Engineer: The target is small ribosomal subunit protein bS6 from unclassified candidate division Zixibacteria: MEQKEVIGGEKLRIYETIFVLDPSLDEHAIQKEIEKVEQLIINHQGRIIKNEKWGMKKFAYPIKKKLQGYYTLVYFEGAGNIPTELERSYELNESCLRYLTVVSEEKGKQPEGEENKEVVKTNASPSE

The starting nanobody, numbered sequentially along its chain, is: QVQLVETGGGLVQAGGSLRLSCATSGFDLRRAVLGWYRQAPGKERELVASILGRSRIEYADSVKGRFTISRDNAKNTISLEMNSLKPDDTAVYYCNIEPMSPDGEDNWGQGTQVTVSS

The predicted pose of the binder on its target:
Amino acid sequence: MEQKEVIGGEKLRIYETIFVLDPSLDEHAIQKEIEKVEQLIINHQGRIIKNEKWGMKKFAYPIKKKLQGYYTLVYFEGAGNIPTELERSYELNESCLRYLTVVSEEKGKQPEGEENKEVVKTNASPSE
Amino acid sequence: QVQLVETGGGLVQAGGSLRLSCATSGFDLRRAVLGWYRQAPGKERELVASILGRSRIEYADSVKGRFTISRDNAKNTISLEMNSLKPDDTAVYYCNIEPMSPDGEDNWGQGTQVTVSS
């Protein structure tokens, strides 16, 4: 029996997801898009560790005819299905120009507050 | 120190094939957007192919079906297989790594010349 940190039947890992938003979005729209990403993670029983807004950065080449985009990084802990769900969501999002989700290496320390990661229950959708 | 070295260019007849290779060091290829670009004389540099995320690959319309990008994390290399080459593919080909990090900047190799003759 492998003694992994298992909540919900899967091993938990720390991930980093970086996504790049359309430069025409204003601050409110950007914040709304970030919240959608975080909510997707939470809806799949993940836990948000932090986000980092890197701001507007120029591209090496145009992407969907844009010369730049707004970069955001989200650190989260969760099961291995979350990256797949995130990528599906990014693909359907017309405001998302580019994205990358990776496992955070052990050298990337867990954030302060390494409290128990016993997420034995998360609020699924409050709807029924 | 981050370094990129392109190899595999040369002169080839139309319809022929070449394999470009980009040796990398100092990168975590899993945390970067990897790409091949090209620049013909008098033209702007354009994207040829890129690897995004875990397995998403994008190609310029002009090379779809003829070129294949790949990476080998164990060998720290990025490759571009080019088949059915056309004179319009003549250009200097560049490898690019765009680290997706707060302080990362784009990294370019010096390029390798590909010349396709009829």
């Amino acid at each position: 029996m492998e003694q992994k940190e298992v909540i919900g039947g899967e091993k938990l890992r720390i991930y980093e997801t970086i996504f790049v938003l359309d430069p025409s979005l204003d601050e409110h729209a950007i914040q709304k898009e970030i919240e959608k990403v975080e909510q997707l993670i939470i809806n799949h029983q993940g836990r948000i560790i932090k986000n980092e807004k890197w701001g507007m950065k120029k591209f090496a080449y145009p992407i969907k005819k844009k010369l730049q985009g707004y970069y955001t990084l989200v650190y989260f802990e969760g099961a291995g299905n979350i990256p797949t769900e995130l990528e599906r969501s990014y693909e359907l999002n017309e405001s998302c120009l580019r994205y990358l989700t990776v496992v955070s290496e052990e050298k990337g320390k867990q954030p302060e507050g390494e409290e128990n990661k016993e997420v034995v229950k998360t609020n699924a959708s409050p709807s029924e | 120190q981050v370094q990129l070295v392109e190899t595999g260019g040369g002169l080839v007849q139309a319809g022929g094939s070449l394999r470009l290779s980009c040796a990398t060091s100092g990168f975590d290829l899993r945390r970067a957007v990897l790409g091949w670009y090209r620049q013909a004389p008098g033209k702007e540099r354009e994207l040829v192919a890129s690897i995004l995320g875990r397995s998403r690959i994008e190609y310029a319309d002009s090379v779809k079906g003829r070129f294949t990008i790949s990476r080998d994390n164990a060998k720290n290399t990025i490759s571009l297989e080019m088949n059915s080459l056309k004179p319009d593919d003549t250009a200097v080909y560049y490898c690019n790594i765009e680290p997706m990090s707060p302080d990362g900047e784009d990294n370019w190799g010096q390029g390798t010349q590909v010349t396709v003759s009829s």

Analyst: Every structure and binding outcome here is a computed prediction, with no measurement behind it.

Engineer: Would R54Y in CDR2 and E98R in CDR3 make the binder better?

Analyst: Probably not; predicted binding looks about unchanged. R54 only grazes the target, whereas Y54 packs against its Y15, P83 and V103 and forms a backbone hydrogen bond with T101. However, E98R gives up a hydrogen bond to target Y71 and turns a salt bridge with target R98 into a like-charge pairing. Gains and losses may cancel in the shifted pose. The starting design remains the current lead.

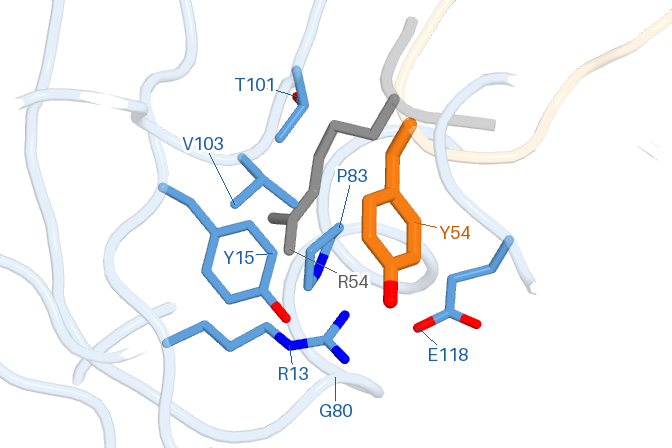
R54Y near target Y15, P83, T101 and V103, with the old binder laid onto the new pose, the old side chain gray, the new one orange and target residues blue. The close-ups each come from a single predicted structure, whose polar contacts are dashed; the text goes by what most predictions agree on, which may be fewer bonds.

Engineer: Do G26L in CDR1, with G53D and R54N in CDR2, improve complementarity with the target?

Analyst: Yes, predicted binding improves greatly, and this becomes the current lead. None of the new residues makes steady contact, but the pose moves. Binder R56 trades its salt bridge with target E91 for a hydrogen bond to the Y99 backbone. Binder E98 loses its bond to Y71, packs against target F59 and hydrogen-bonds to the A60 backbone. The benefit seems indirect, and no single mutation can take credit.

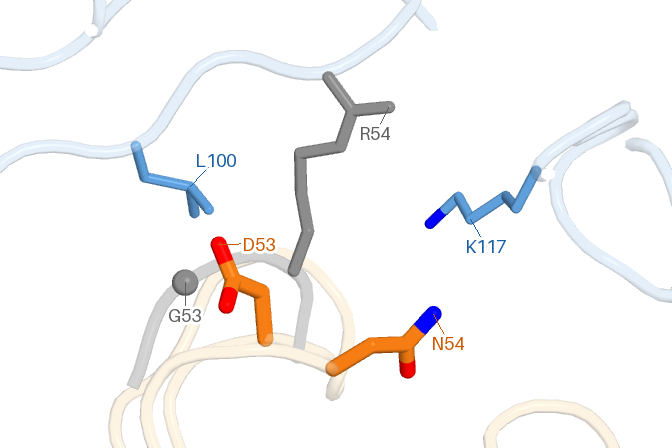
R54N and G53D with target L100 and K117, the old binder laid onto the new pose.

Engineer: What's D53G, restoring the glycine, likely to do to binding?

Analyst: Likely enhance it. D53 has no steady partner, while G53 brushes target L100 as the pose adjusts. Glycine may let the loop settle without a charge near that hydrophobic residue. The current lead now carries G26L and R54N.

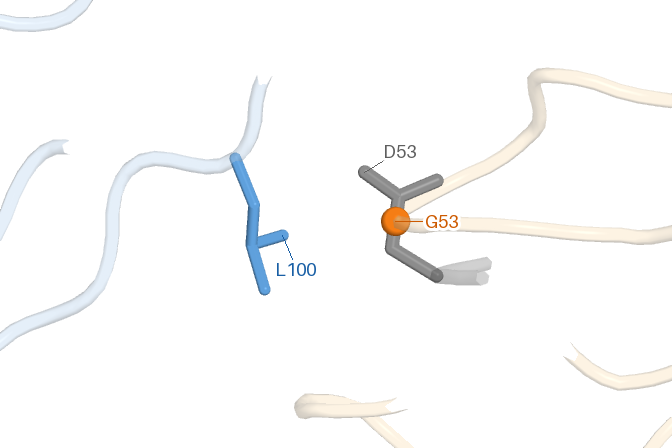
D53G beside target L100.

Engineer: Hypothetically, would V33W in CDR1, G53N and E98T make binding worse or better?

Analyst: Much worse, by prediction. V33 rests against target R98, while W33 spreads over I18, Y71, R98, Y99 and L100 in a different pose. N53 makes only glancing contact. T98 loses the salt bridge to target R98 and the hold on F59 and A60. Extra bulk apparently cannot replace those interactions, though the mutations' effects can't be separated.

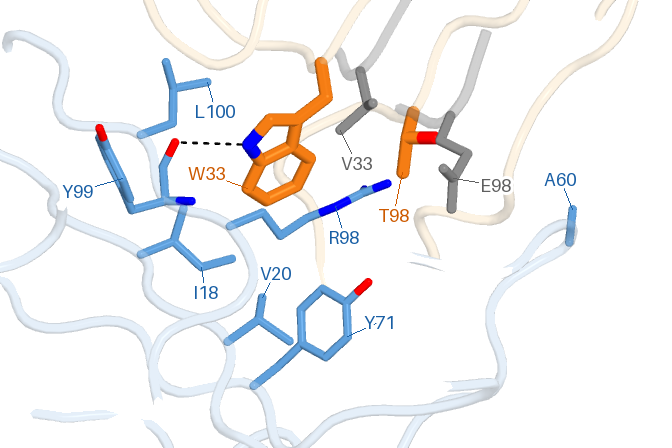
V33W and E98T with target I18, A60, Y71, R98, Y99 and L100.

Engineer: Would G53I, with S101I and P102L in CDR3, make the binder better?

Analyst: Probably not; it looks far worse, and no reliable pose emerges. In the current lead, P102 packs against target W54 and its backbone hydrogen-bonds to K57, while G53 and S101 touch only lightly. Larger hydrophobic residues may disturb the loops, but without a pose that is conjecture.

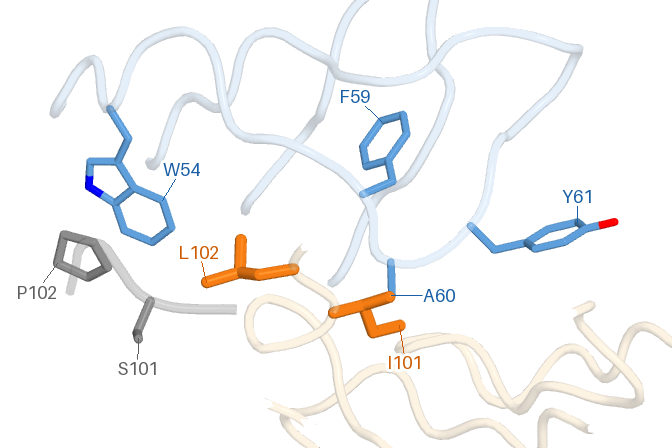
P102L and S101I near target W54, F59, A60 and Y61, the candidate laid onto the earlier design's pose.

Engineer: Does N96L, at the base of CDR3, improve the fit?

Analyst: No, predicted binding worsens. Leucine packs against target A60, which asparagine only skims, but binder E98 loses its packing with F59 and P102 loses its bond to K57. The new contact seems to unseat the rest of the loop, so N96 stays.

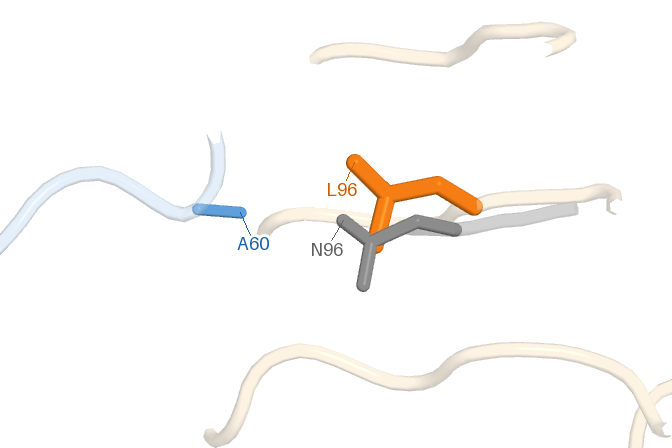
N96L beside target A60.

Engineer: What are F27V in CDR1, R56Y in CDR2 and P102T likely to do?

Analyst: Likely diminish binding sharply. Binder position 27 has no steady contact either way, and T102 keeps proline's contacts while adding a hydrogen bond to target W54. Y56, however, loses arginine's packing and backbone bond at target Y99 and merely grazes V120. That makes R56Y the main suspect, though it isn't isolated here.

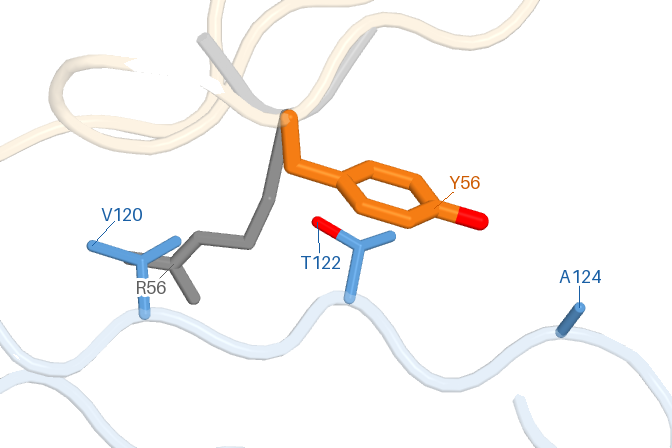
R56Y with target V120, T122 and A124, the old binder laid onto the new pose.

Engineer: Hypothetically, would N54A and M100F, in CDR2 and CDR3, make binding worse or better?

Analyst: Better, by prediction, and both join the current lead. Binder position 54 still has no steady contact. F100 packs against target I18, Y71 and L100, as methionine does, and a rigid aromatic ring may fill that hydrophobic patch more snugly. The pose also shifts, giving binder R56 another hydrogen bond to Y99. Either mutation could contribute.

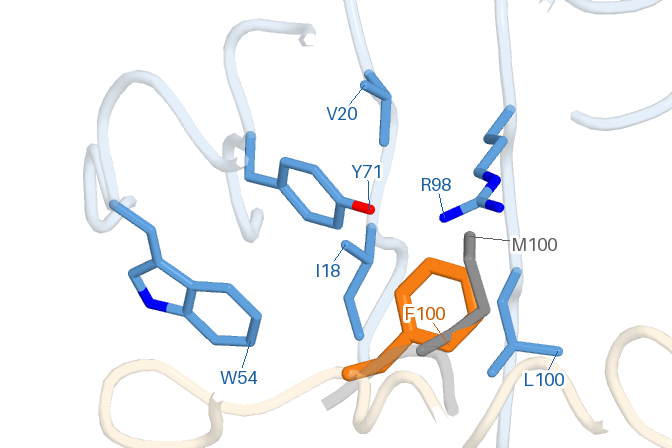
M100F among target I18, V20, W54, Y71, R98 and L100.

Engineer: Would R56F make the binder better?

Analyst: Probably not; predicted binding is far worse. Phenylalanine still packs against target Y99, but cannot supply arginine's hydrogen bonds to its backbone and side chain. Binder F100 picks up contact with target R98, evidently without compensating. Together with the R56Y candidate, this suggests that an aromatic ring is no substitute for arginine's reach and hydrogen bond donors.

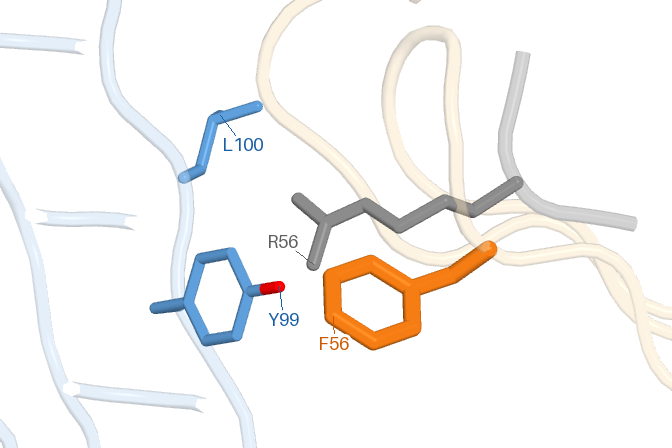
R56F beside target Y99 and L100.

Engineer: Do L52I in CDR2 and D106S in CDR3 improve complementarity?

Analyst: No, predicted binding is essentially unchanged. L52 packs against target R98, whereas I52 only brushes Y99. Binder F100 now reaches R98, perhaps offsetting the loss. Binder position 106 skims target A60 either way. The current lead stands.

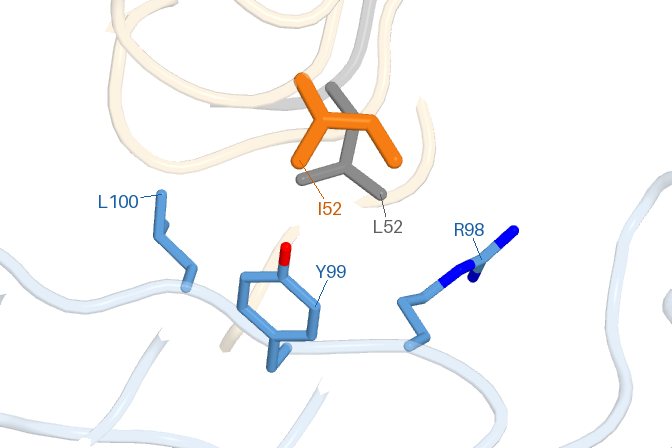
L52I near target R98, Y99 and L100.

Engineer: What are F27L and F100W likely to do to binding?

Analyst: Likely weaken it substantially. Neither residue at binder position 27 steadily touches the target. W100 keeps phenylalanine's partners and adds target V20, R98 and Y99. The contacts alone don't explain the drop; tryptophan may be too large to sit comfortably, or F27L may alter CDR1.

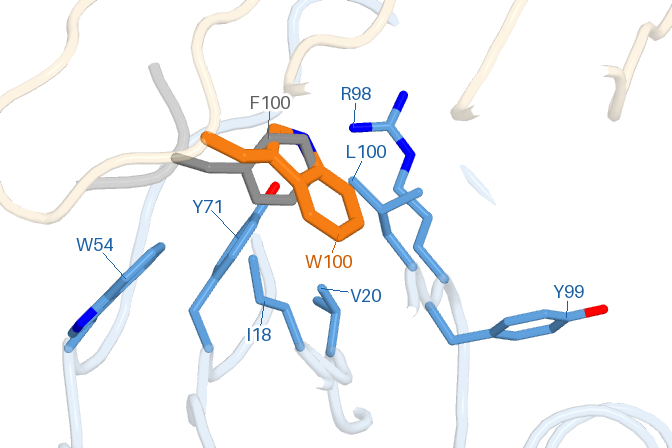
F100W among target I18, V20, W54, Y71, R98, Y99 and L100.

Engineer: Hypothetically, would E105G and D106S in CDR3 make binding worse or better?

Analyst: Neither, by prediction. Binder position 105 has no steady contact before or after, and 106 remains at the fringe of target A60. The pose moves, but these two acids appear dispensable. Neither mutation is kept.

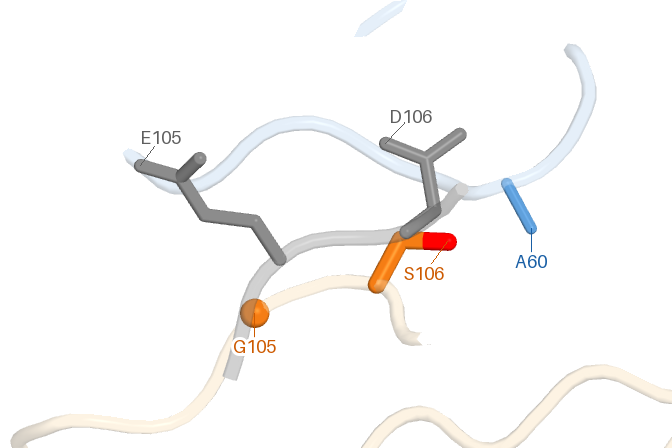
D106S and E105G with target A60.

Engineer: Would F27L alone make the binder better?

Analyst: Probably not; it looks unchanged, so F27 stays. The pose shifts, but neither side chain engages the target steadily. This points to F100W as the likely cause of the paired candidate's drop, despite its broader contacts.

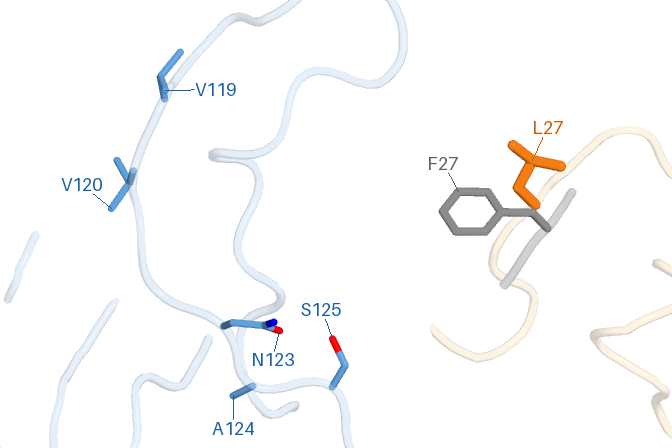
F27L with target V119, V120, N123, A124 and S125.

Engineer: Do F27V and R30K in CDR1, with F100G, improve the fit?

Analyst: No, predicted binding is far worse, and the complex has no dependable pose. In the current lead, F27 lacks steady contact and R30 only grazes target L100 and E118. Glycine removes the ring that covers target I18, Y71 and L100, the most plausible cause, although the CDR1 mutations may contribute.

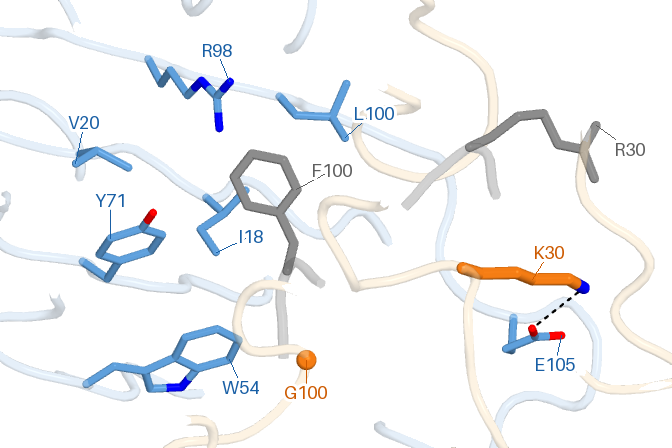
F100G and R30K with target I18, Y71, L100 and E105.

Engineer: What are L26G and D106S likely to do to binding?

Analyst: Likely nothing much, so the current lead stays. Binder position 26 makes no steady contact either way, and S106 skims target A60 as aspartate does. Since restoring G26 seems harmless and G53 is already back, replacing R54 is the likeliest source of the early large gain, though no candidate tests it alone.

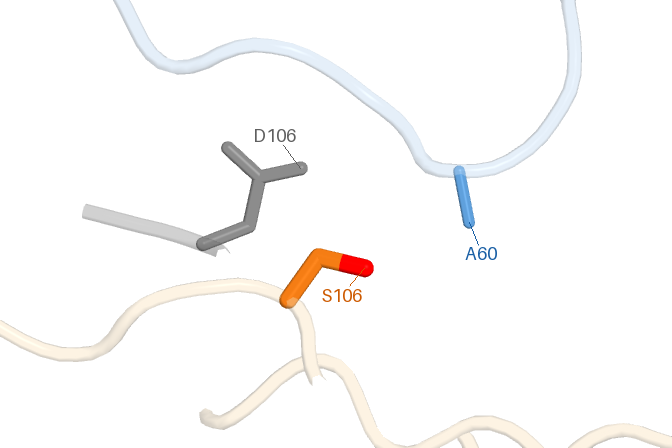
D106S beside target A60.

Engineer: Which design comes out best overall?

Analyst: The one carrying G26L, R54A and M100F. It has a confidently modelled interface and is predicted to bind far better than the start: QVQLVETGGGLVQAGGSLRLSCATSLFDLRRAVLGWYRQAPGKERELVASILGASRIEYADSVKGRFTISRDNAKNTISLEMNSLKPDDTAVYYCNIEPFSPDGEDNWGQGTQVTVSS

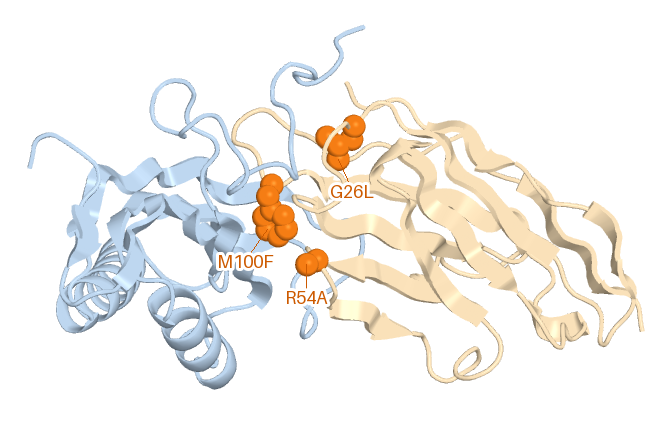
The final complex, with the target pale blue, the binder pale orange and side chains that differ from the start as orange spheres.

Engineer: What does this target want from a binder?

Analyst: The predictions favor arginine at binder position 56, packing against and hydrogen-bonding to target Y99. They favor a hydrophobic residue at 100 over target I18, Y71 and L100, with phenylalanine in the best design and methionine workable. Glutamate at 98 pairs with target R98 and holds F59 and A60, while P102 meets W54 and K57.

Around these, binder R31 pairs with target E16, V33 and L52 rest on R98, framework Y37 and L47 pack against Y61, and W108 against A60. Small, uncharged residues are favored at binder positions 53 and 54, while 26, 105 and 106 appear tolerant.

The predictions argue against aromatics at 56, leucine at 96, aspartate at 53, and probably tryptophan or glycine at 100. Added bulk at 33, 101 or 102 is suspect, though seen only in combinations. Here, preserving the polar anchors and matching side-chain size appear to matter more than adding contacts.